# Fitting a minibinder to ferritin

How does a small protein grip a helical surface where aromatic and aliphatic side chains lie among acids and arginines? It must cover greasy groups without stranding charges away from water. Our target is a Bacteroidales ferritin, and our binder is a 64-residue helical miniprotein.

Target sequence: MDKRIEYAVNELINAELWSANLYLSLQVYFEEQQLAELASWVNLQSQDNMSRICRMIESIYRSKGSVLIREMKRDAWDWNNTLHALNELIKHEKYMAEQIEILLVLTENVDVAFHAFVREIYLQKRFTSRIFIELLHIFTQEKRWRLPLNIDLNNRENES

Starting binder: GFTLFIVLKFGAEVRRDHAAGLTPDQIRLYKVIARQLKRYAIKANGPDAPDLIAEADSLLELLS

Computed backbone of the complex, before any changes:
């Protein structure tokens, strides 16, 4: 494995670990706010982070590289309200997509199988961002309007 | 819930684009998304899970 790619994979492993903790914090918050679908989405993201970490560690080992797990920086996870939490979540997804894109560029024309793996992660993050952005729009519309189509069988109350 | 609403909108978009002709990159993108939706539905196992799985499988068949 190219040393630049090994470094970038290690950076991504550590970012994925931090991200998993952030998603768990958001899951707790969203459950407290009775937002079960959002809680399920961030829980899925945390599980996917751990799965990807395992695959990236395996990839480093197969190339006889070294895995470098660093001390996790604590961040303040004080979610003021649901809109604030959603905006921070969207910012986080953009940040992770940017980190994955670094690896996507570095692996182009170097390792076809690994590049395909990274591209799938990148595409998943882009779609997850779209889900959260569309939900943010629904939250802003629902505060002004009731959800007009009754697609959601749960009757939603106004968010405060 | 909101996932099913968003997924049905996405499915309509995929079917529209399929009718117009999909590039290989679009096929790859839409397959990745459909697989992610199916994983979500199975793991969440909520009241919408059967509808989400059916839509994801329909899209994957269309894109195959």
């Amino acid at each position: 494995m190219d040393k630049r790619i090994e470094y970038a994979v290690n950076e991504l492993i550590n970012a994925e670990l931090w991200s998993a903790n952030l998603y768990l914090s958001l899951q707790v918050y969203f459950e407290e706010q009775q937002l079960a679908e959002l809680a399920s989405w961030v829980n899925l993201q945390s599980q996917d982070n751990m799965s990807r970490i395992c695959r990236m560690i395996e990839s480093i080992y197969r190339s006889k590289g070294s895995v470098l797990i660093r001390e996790m920086k604590r961040d303040a996870w004080d979610w003021n309200n649901t809109l604030h939490a959603l905006n921070e979540l969207i910012k986080h997804e953009k940040y992770m997509a940017e980190q994955i894109e670094i690896l996507l560029v570095l692996t182009e024309n170097v390792d076809v199988a690994f590049h395909a793996f990274v591209r799938e992660i990148y595409l998943q993050k882009r779609f997850t961002s779209r889900i959260f952005i569309e939900l943010l729009h629904i939250f802003t519309q629902e505060k002004r309007w009731r959800l007009p189509l009754n697609i959601d069988l749960n009757n939603r109350e106004n968010e405060s | 819930g909101f996932t099913l609403f968003i997924v049905l909108k996405f499915g309509a978009e995929v079917r529209r684009d399929h009718a117009a002709g999909l590039t290989p990159d679009q096929i790859r993108l839409y397959k990745v998304i459909a697989r992610q939706l199916k994983r979500y539905a199975i793991k969440a196992n909520g009241p919408d899970a059967p509808d989400l799985i059916a839509e994801a499988d329909s899209l994957l068949e269309l894109l195959s």

Every structure and binding effect here is predicted, not measured. Each round mutates the template, the best binder so far, and is judged against it.

## Round 1: L37M

Q: Say we engineer L37M into the binder. Gain, loss, or no real change?

A: A large predicted loss. In binder helix 2, L37 rests against target W41 and F127. Methionine yields no reliable pose, so a preference for branched, less flexible leucine is only an inference.

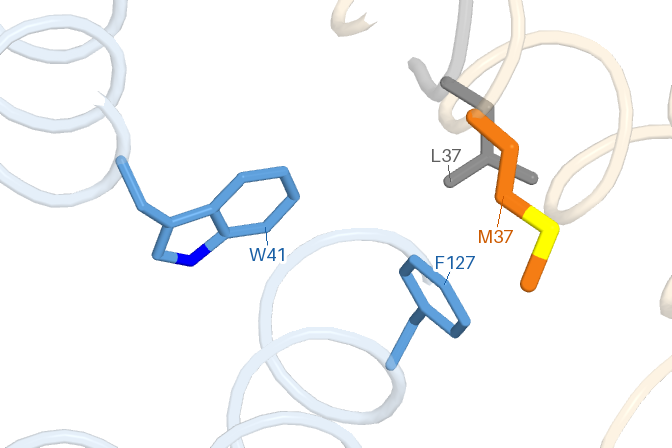
L37M beside target W41 and F127, with the old side chain gray, the new orange and target residues blue. Dashes in these pictures mark polar contacts in a single prediction; the description keeps to bonds found in a majority of the models.

## Round 2: G1S and Y40H

Q: Quick sanity check on G1S with Y40H: gain, loss, or wash?

A: A predicted loss. At the binder's tip, serine adds a hydrogen bond to target E37. In helix 2, histidine keeps tyrosine's contacts with target W41 and L44 but loses S40. The pose shifts, and neither mutation can be blamed alone.

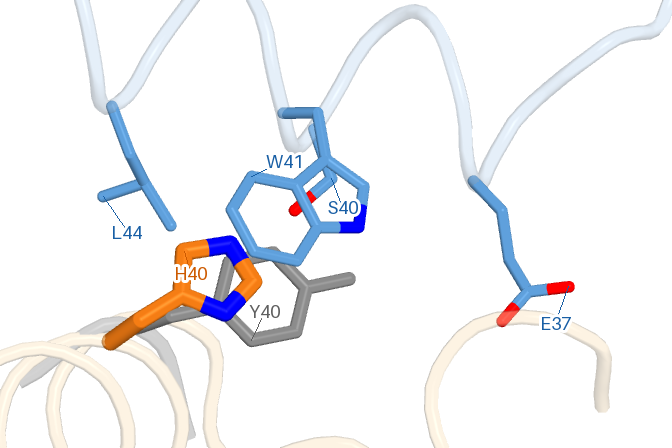
Y40H near target S40, W41 and L44.

## Round 3: F2P and L29E

Q: Do F2P and L29E hurt binding?

A: No, they help greatly in the prediction, and both enter the template. In helix 1, proline trades phenylalanine's contacts with target E37, L38, W41 and L135 for I138. In helix 2, glutamate touches target L123 as leucine does. Its charge may suit nearby target arginines, but the contacts do not explain so large a gain.

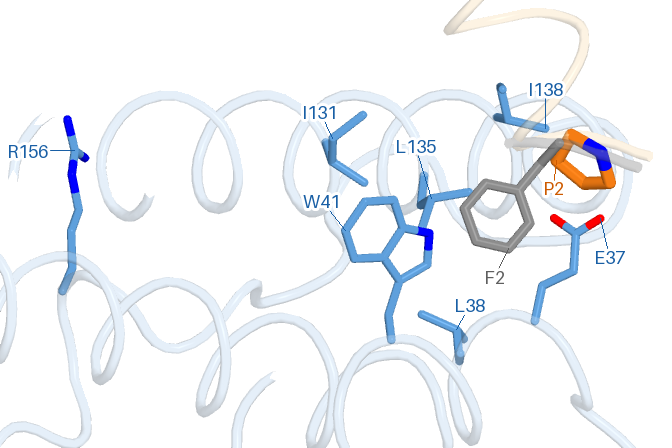
F2P near target E37, L38, W41, L135 and I138.

## Round 4: T3V

Q: Does T3V weaken the interaction?

A: Yes, it weakens the modelled interaction. Threonine in helix 1 hydrogen-bonds to target E37 and W41. Valine, similar in size, only leans on them, plausibly giving up the hydroxyl for little extra packing.

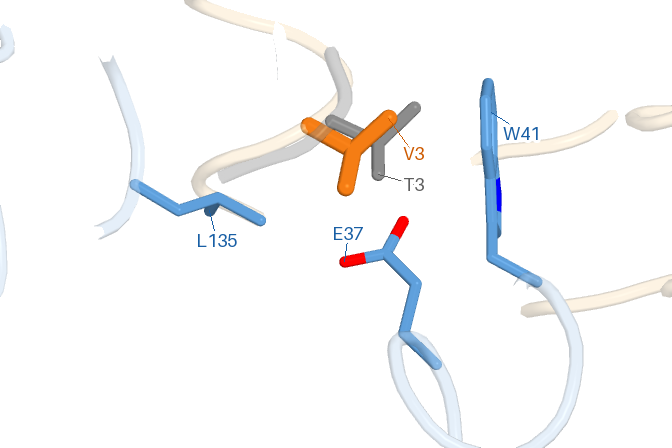
T3V near target E37, W41 and L135, with the old binder overlaid on the new pose.

## Round 5: L37F and R39M

Q: How would you characterise the effect of L37F with R39M?

A: Unfavourable: predicted binding suffers. Phenylalanine additionally reaches target I131, but methionine forfeits the salt bridge from helix 2 to target D48. Either could be responsible.

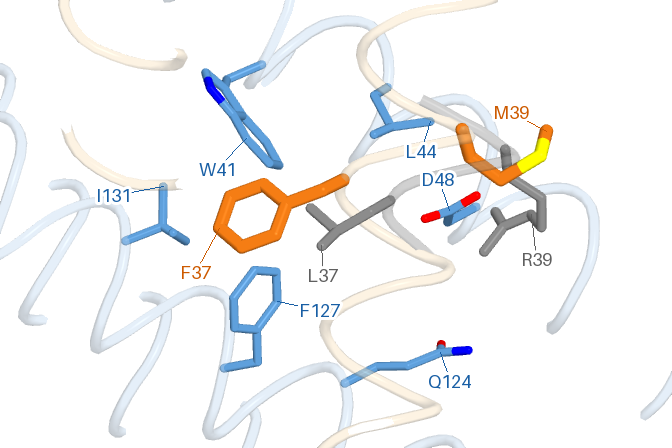
L37F and R39M near target W41, D48, F127 and I131.

## Round 6: Y40E

Q: Tell me, does Y40E compromise binding?

A: Yes, predicted binding is severely compromised, and no dependable pose emerges. Tyrosine covers target S40, W41 and L44, a largely nonpolar patch that probably suits a ring better than a carboxylate.

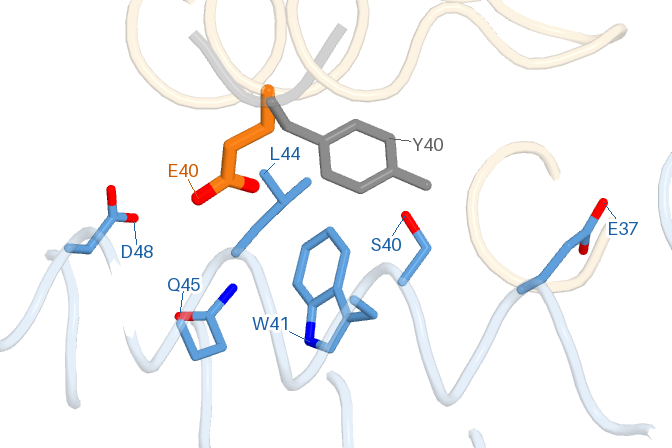
Y40E near target S40, W41, L44 and D48.

## Round 7: P2M and T3I

Q: Say we introduce P2M and T3I. Gain, loss, or no real change?

A: No real change is predicted, so the template stays. Methionine extends beyond target I138 to L135 and F139, while isoleucine touches target E37 and W41 without threonine's hydrogen bonds. These effects may cancel.

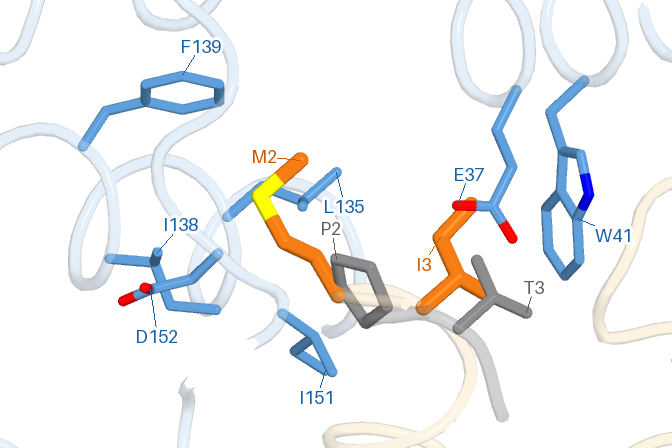
P2M and T3I near target E37, W41, L135, I138 and F139.

## Round 8: P2E and R39N

Q: A quick check on P2E with R39N: gain, loss, or wash?

A: A heavy computed loss, with no trustworthy pose. A charge replaces the proline against greasy target I138, and asparagine cannot reproduce arginine's salt bridge to target D48. Both are plausible costs.

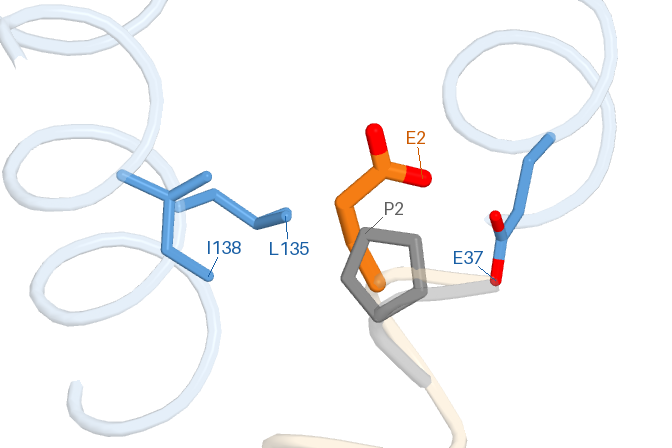
P2E near target E37, L135 and I138.

## Round 9: Y40E and A44S

Q: Does Y40E with A44S hurt binding?

A: Yes, it badly hurts predicted binding, leaving the pose uncertain. Binder A44, in helix 2, only grazes target S40. Y40E is very damaging alone, and serine offers no evident rescue.

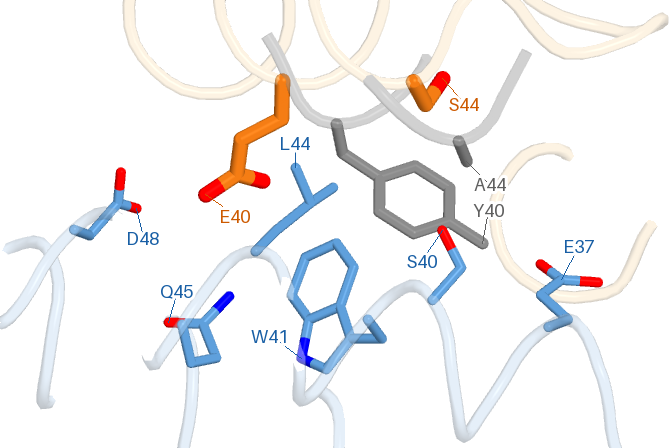
Y40E and A44S near target S40, W41 and L44.

## Round 10: I33L and R39E

Q: Do I33L and R39E weaken the interaction?

A: Yes, the predicted interaction weakens sharply, and the binder cannot be placed reliably. In helix 2, I33 touches target F127 and R39 pairs with target D48. Reversing that charge probably brings repulsion, although leucine's share is unknown.

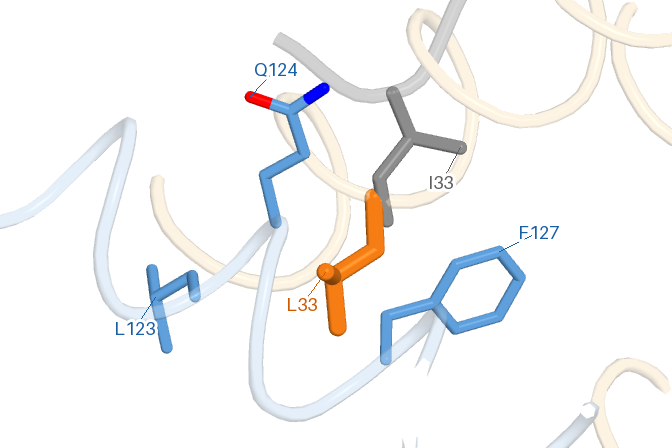
I33L near target L123, Q124 and F127.

## Round 11: D25R and Q36M

Q: How would you characterise D25R with Q36M?

A: Neutral: predicted binding is about level, and the template stands. Yet the pose differs. In the template's helix 2, D25 brushes target R119, and Q36 meets target Q124 and hydrogen-bonds to T128. Now arginine pairs with target D48, while methionine lies among target E37, L38, F132 and F139.

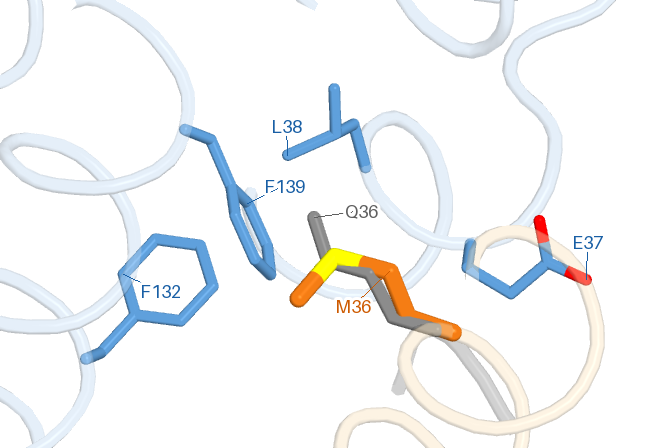
Q36M near target E37, L38, F132 and F139, with the old binder overlaid on the new pose.

## Round 12: T3V and Q36M

Q: Tell me, do T3V and Q36M compromise binding?

A: No, predicted binding is intact, though neither is kept. Hydrogen bonds to target E37, W41 and T128 disappear. Perhaps in compensation, methionine reaches target F127 and binder E29 pairs with target R119.

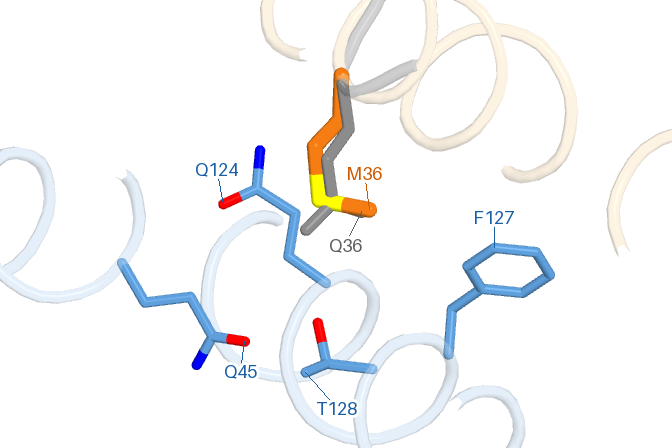
Q36M near target Q124, F127 and T128.

## Round 13: E29Q and V32Y

Q: Say we build in E29Q and V32Y. Gain, loss, or no real change?

A: No real change is expected, so neither is retained. Glutamine keeps target L123 and adds F127. A helical turn along, tyrosine exchanges valine's contacts with target E120 and L123 for Q124, which binder Q36 loses. Packing seems merely redistributed.

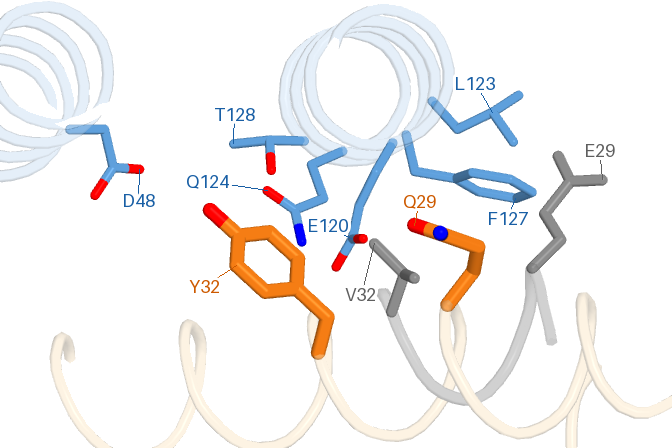
V32Y and E29Q near target E120, L123, Q124 and F127.

## Round 14: G1D

Q: Quick sanity check on G1D: gain, loss, or wash?

A: A large predicted loss. Glycine scarcely meets target E37, whereas aspartate sets a negative charge beside it. Repulsion is the likely cause.

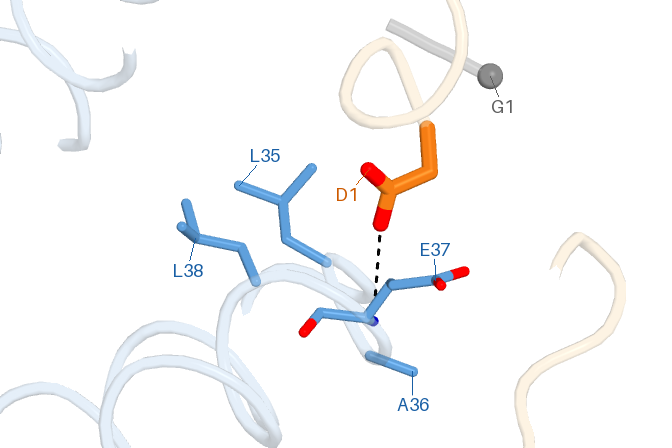
G1D near target E37 and L38.

## Round 15: I6V and L37M

Q: Do I6V and L37M hurt binding?

A: Yes, they hurt computed binding. In helix 1, the shorter valine gains target I131 but loses L135 and I138. Methionine keeps target F127 but releases W41. Thinner packing at either site could explain this.

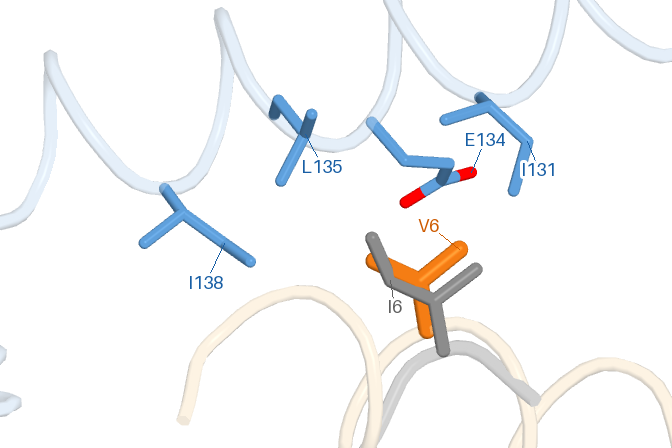
I6V near target I131, E134, L135 and I138.

## Round 16: T3I and R28D

Q: Do T3I and R28D weaken the interaction?

A: No, the predicted interaction tightens, and both join the template. In helix 2, R28 faces a like charge, target R119, with which aspartate instead forms a salt bridge. Binder E29 also pairs with target R126. Isoleucine sacrifices threonine's hydrogen bonds but reaches target L135. Charge matching probably contributes, though neither mutation is tested alone.

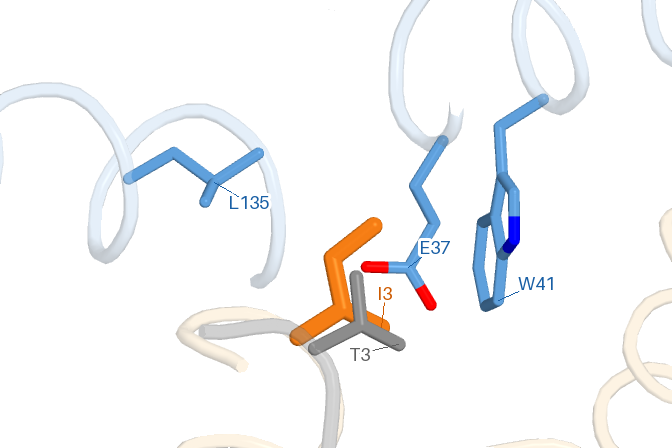
T3I near target E37, W41 and L135.

## Round 17: E29F and R39K

Q: How would you characterise E29F with R39K?

A: Unfavourable: modelled binding suffers. Phenylalanine gains target F127 but surrenders the salt bridge to target R126, while lysine preserves the one to target D48. That points toward E29F without isolating it.

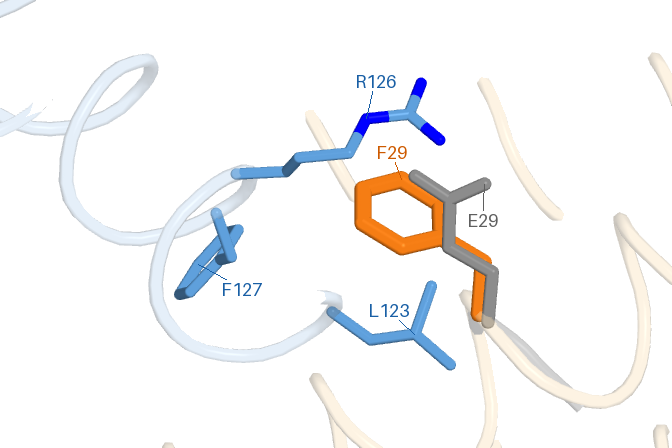
E29F near target L123, R126 and F127, with the old binder overlaid on the new pose.

## Round 18: I33S

Q: Tell me, does I33S compromise binding?

A: It doesn't; it strengthens predicted binding and is kept. Serine still touches target F127, while binder F10 gains target R130 and binder D25 pairs with target R119. The smaller side chain may let its neighbours settle closer.

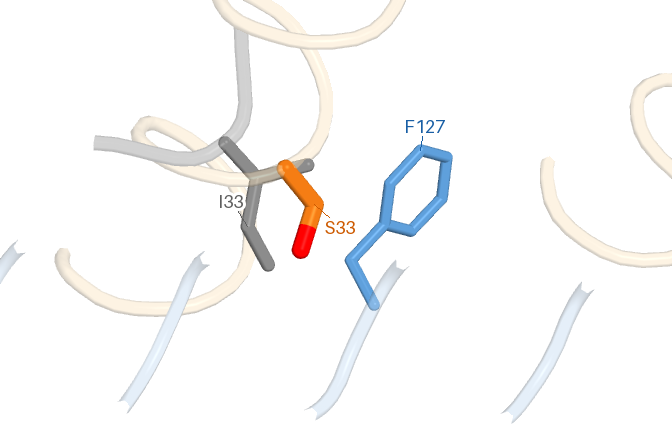
I33S beside target F127.

## What this target wants

The best design carries F2P, T3I, R28D, L29E and I33S. It is predicted to bind far better than the start, with a confidently modelled interface.

Final binder: GPILFIVLKFGAEVRRDHAAGLTPDQIDEYKVSARQLKRYAIKANGPDAPDLIAEADSLLELLS

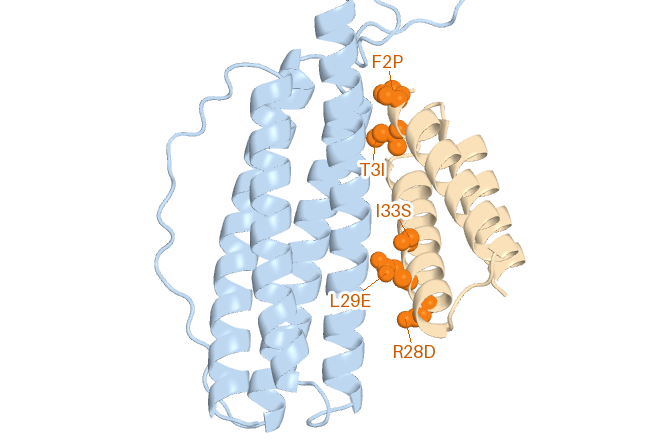
The final complex, with the target pale blue, the binder pale orange and side chains that differ from the start as orange spheres.

The predictions favour a hydrophobic centre, with binder L37 against target W41 and F127, and aromatic Y40 covering target W41 and L44 while hydrogen-bonding to Q45 and D48. Nonpolar binder P2, I3, F5 and I6 cover the patch around target L135 and I138. At position 33, small serine is preferred to isoleucine.

Around that centre, they favour complementary charges. Binder acids at 25, 28 and 29 face target R119 and R126, and binder R39 faces target D48. Binder K9 and E13 pair with target E134 and R130, though neither is varied here.

The predictions argue against acids at binder positions 1 and 40, methionine at 37 and, on its own, valine at 3. Every replacement of binder R39 also fares worse, though always alongside another mutation.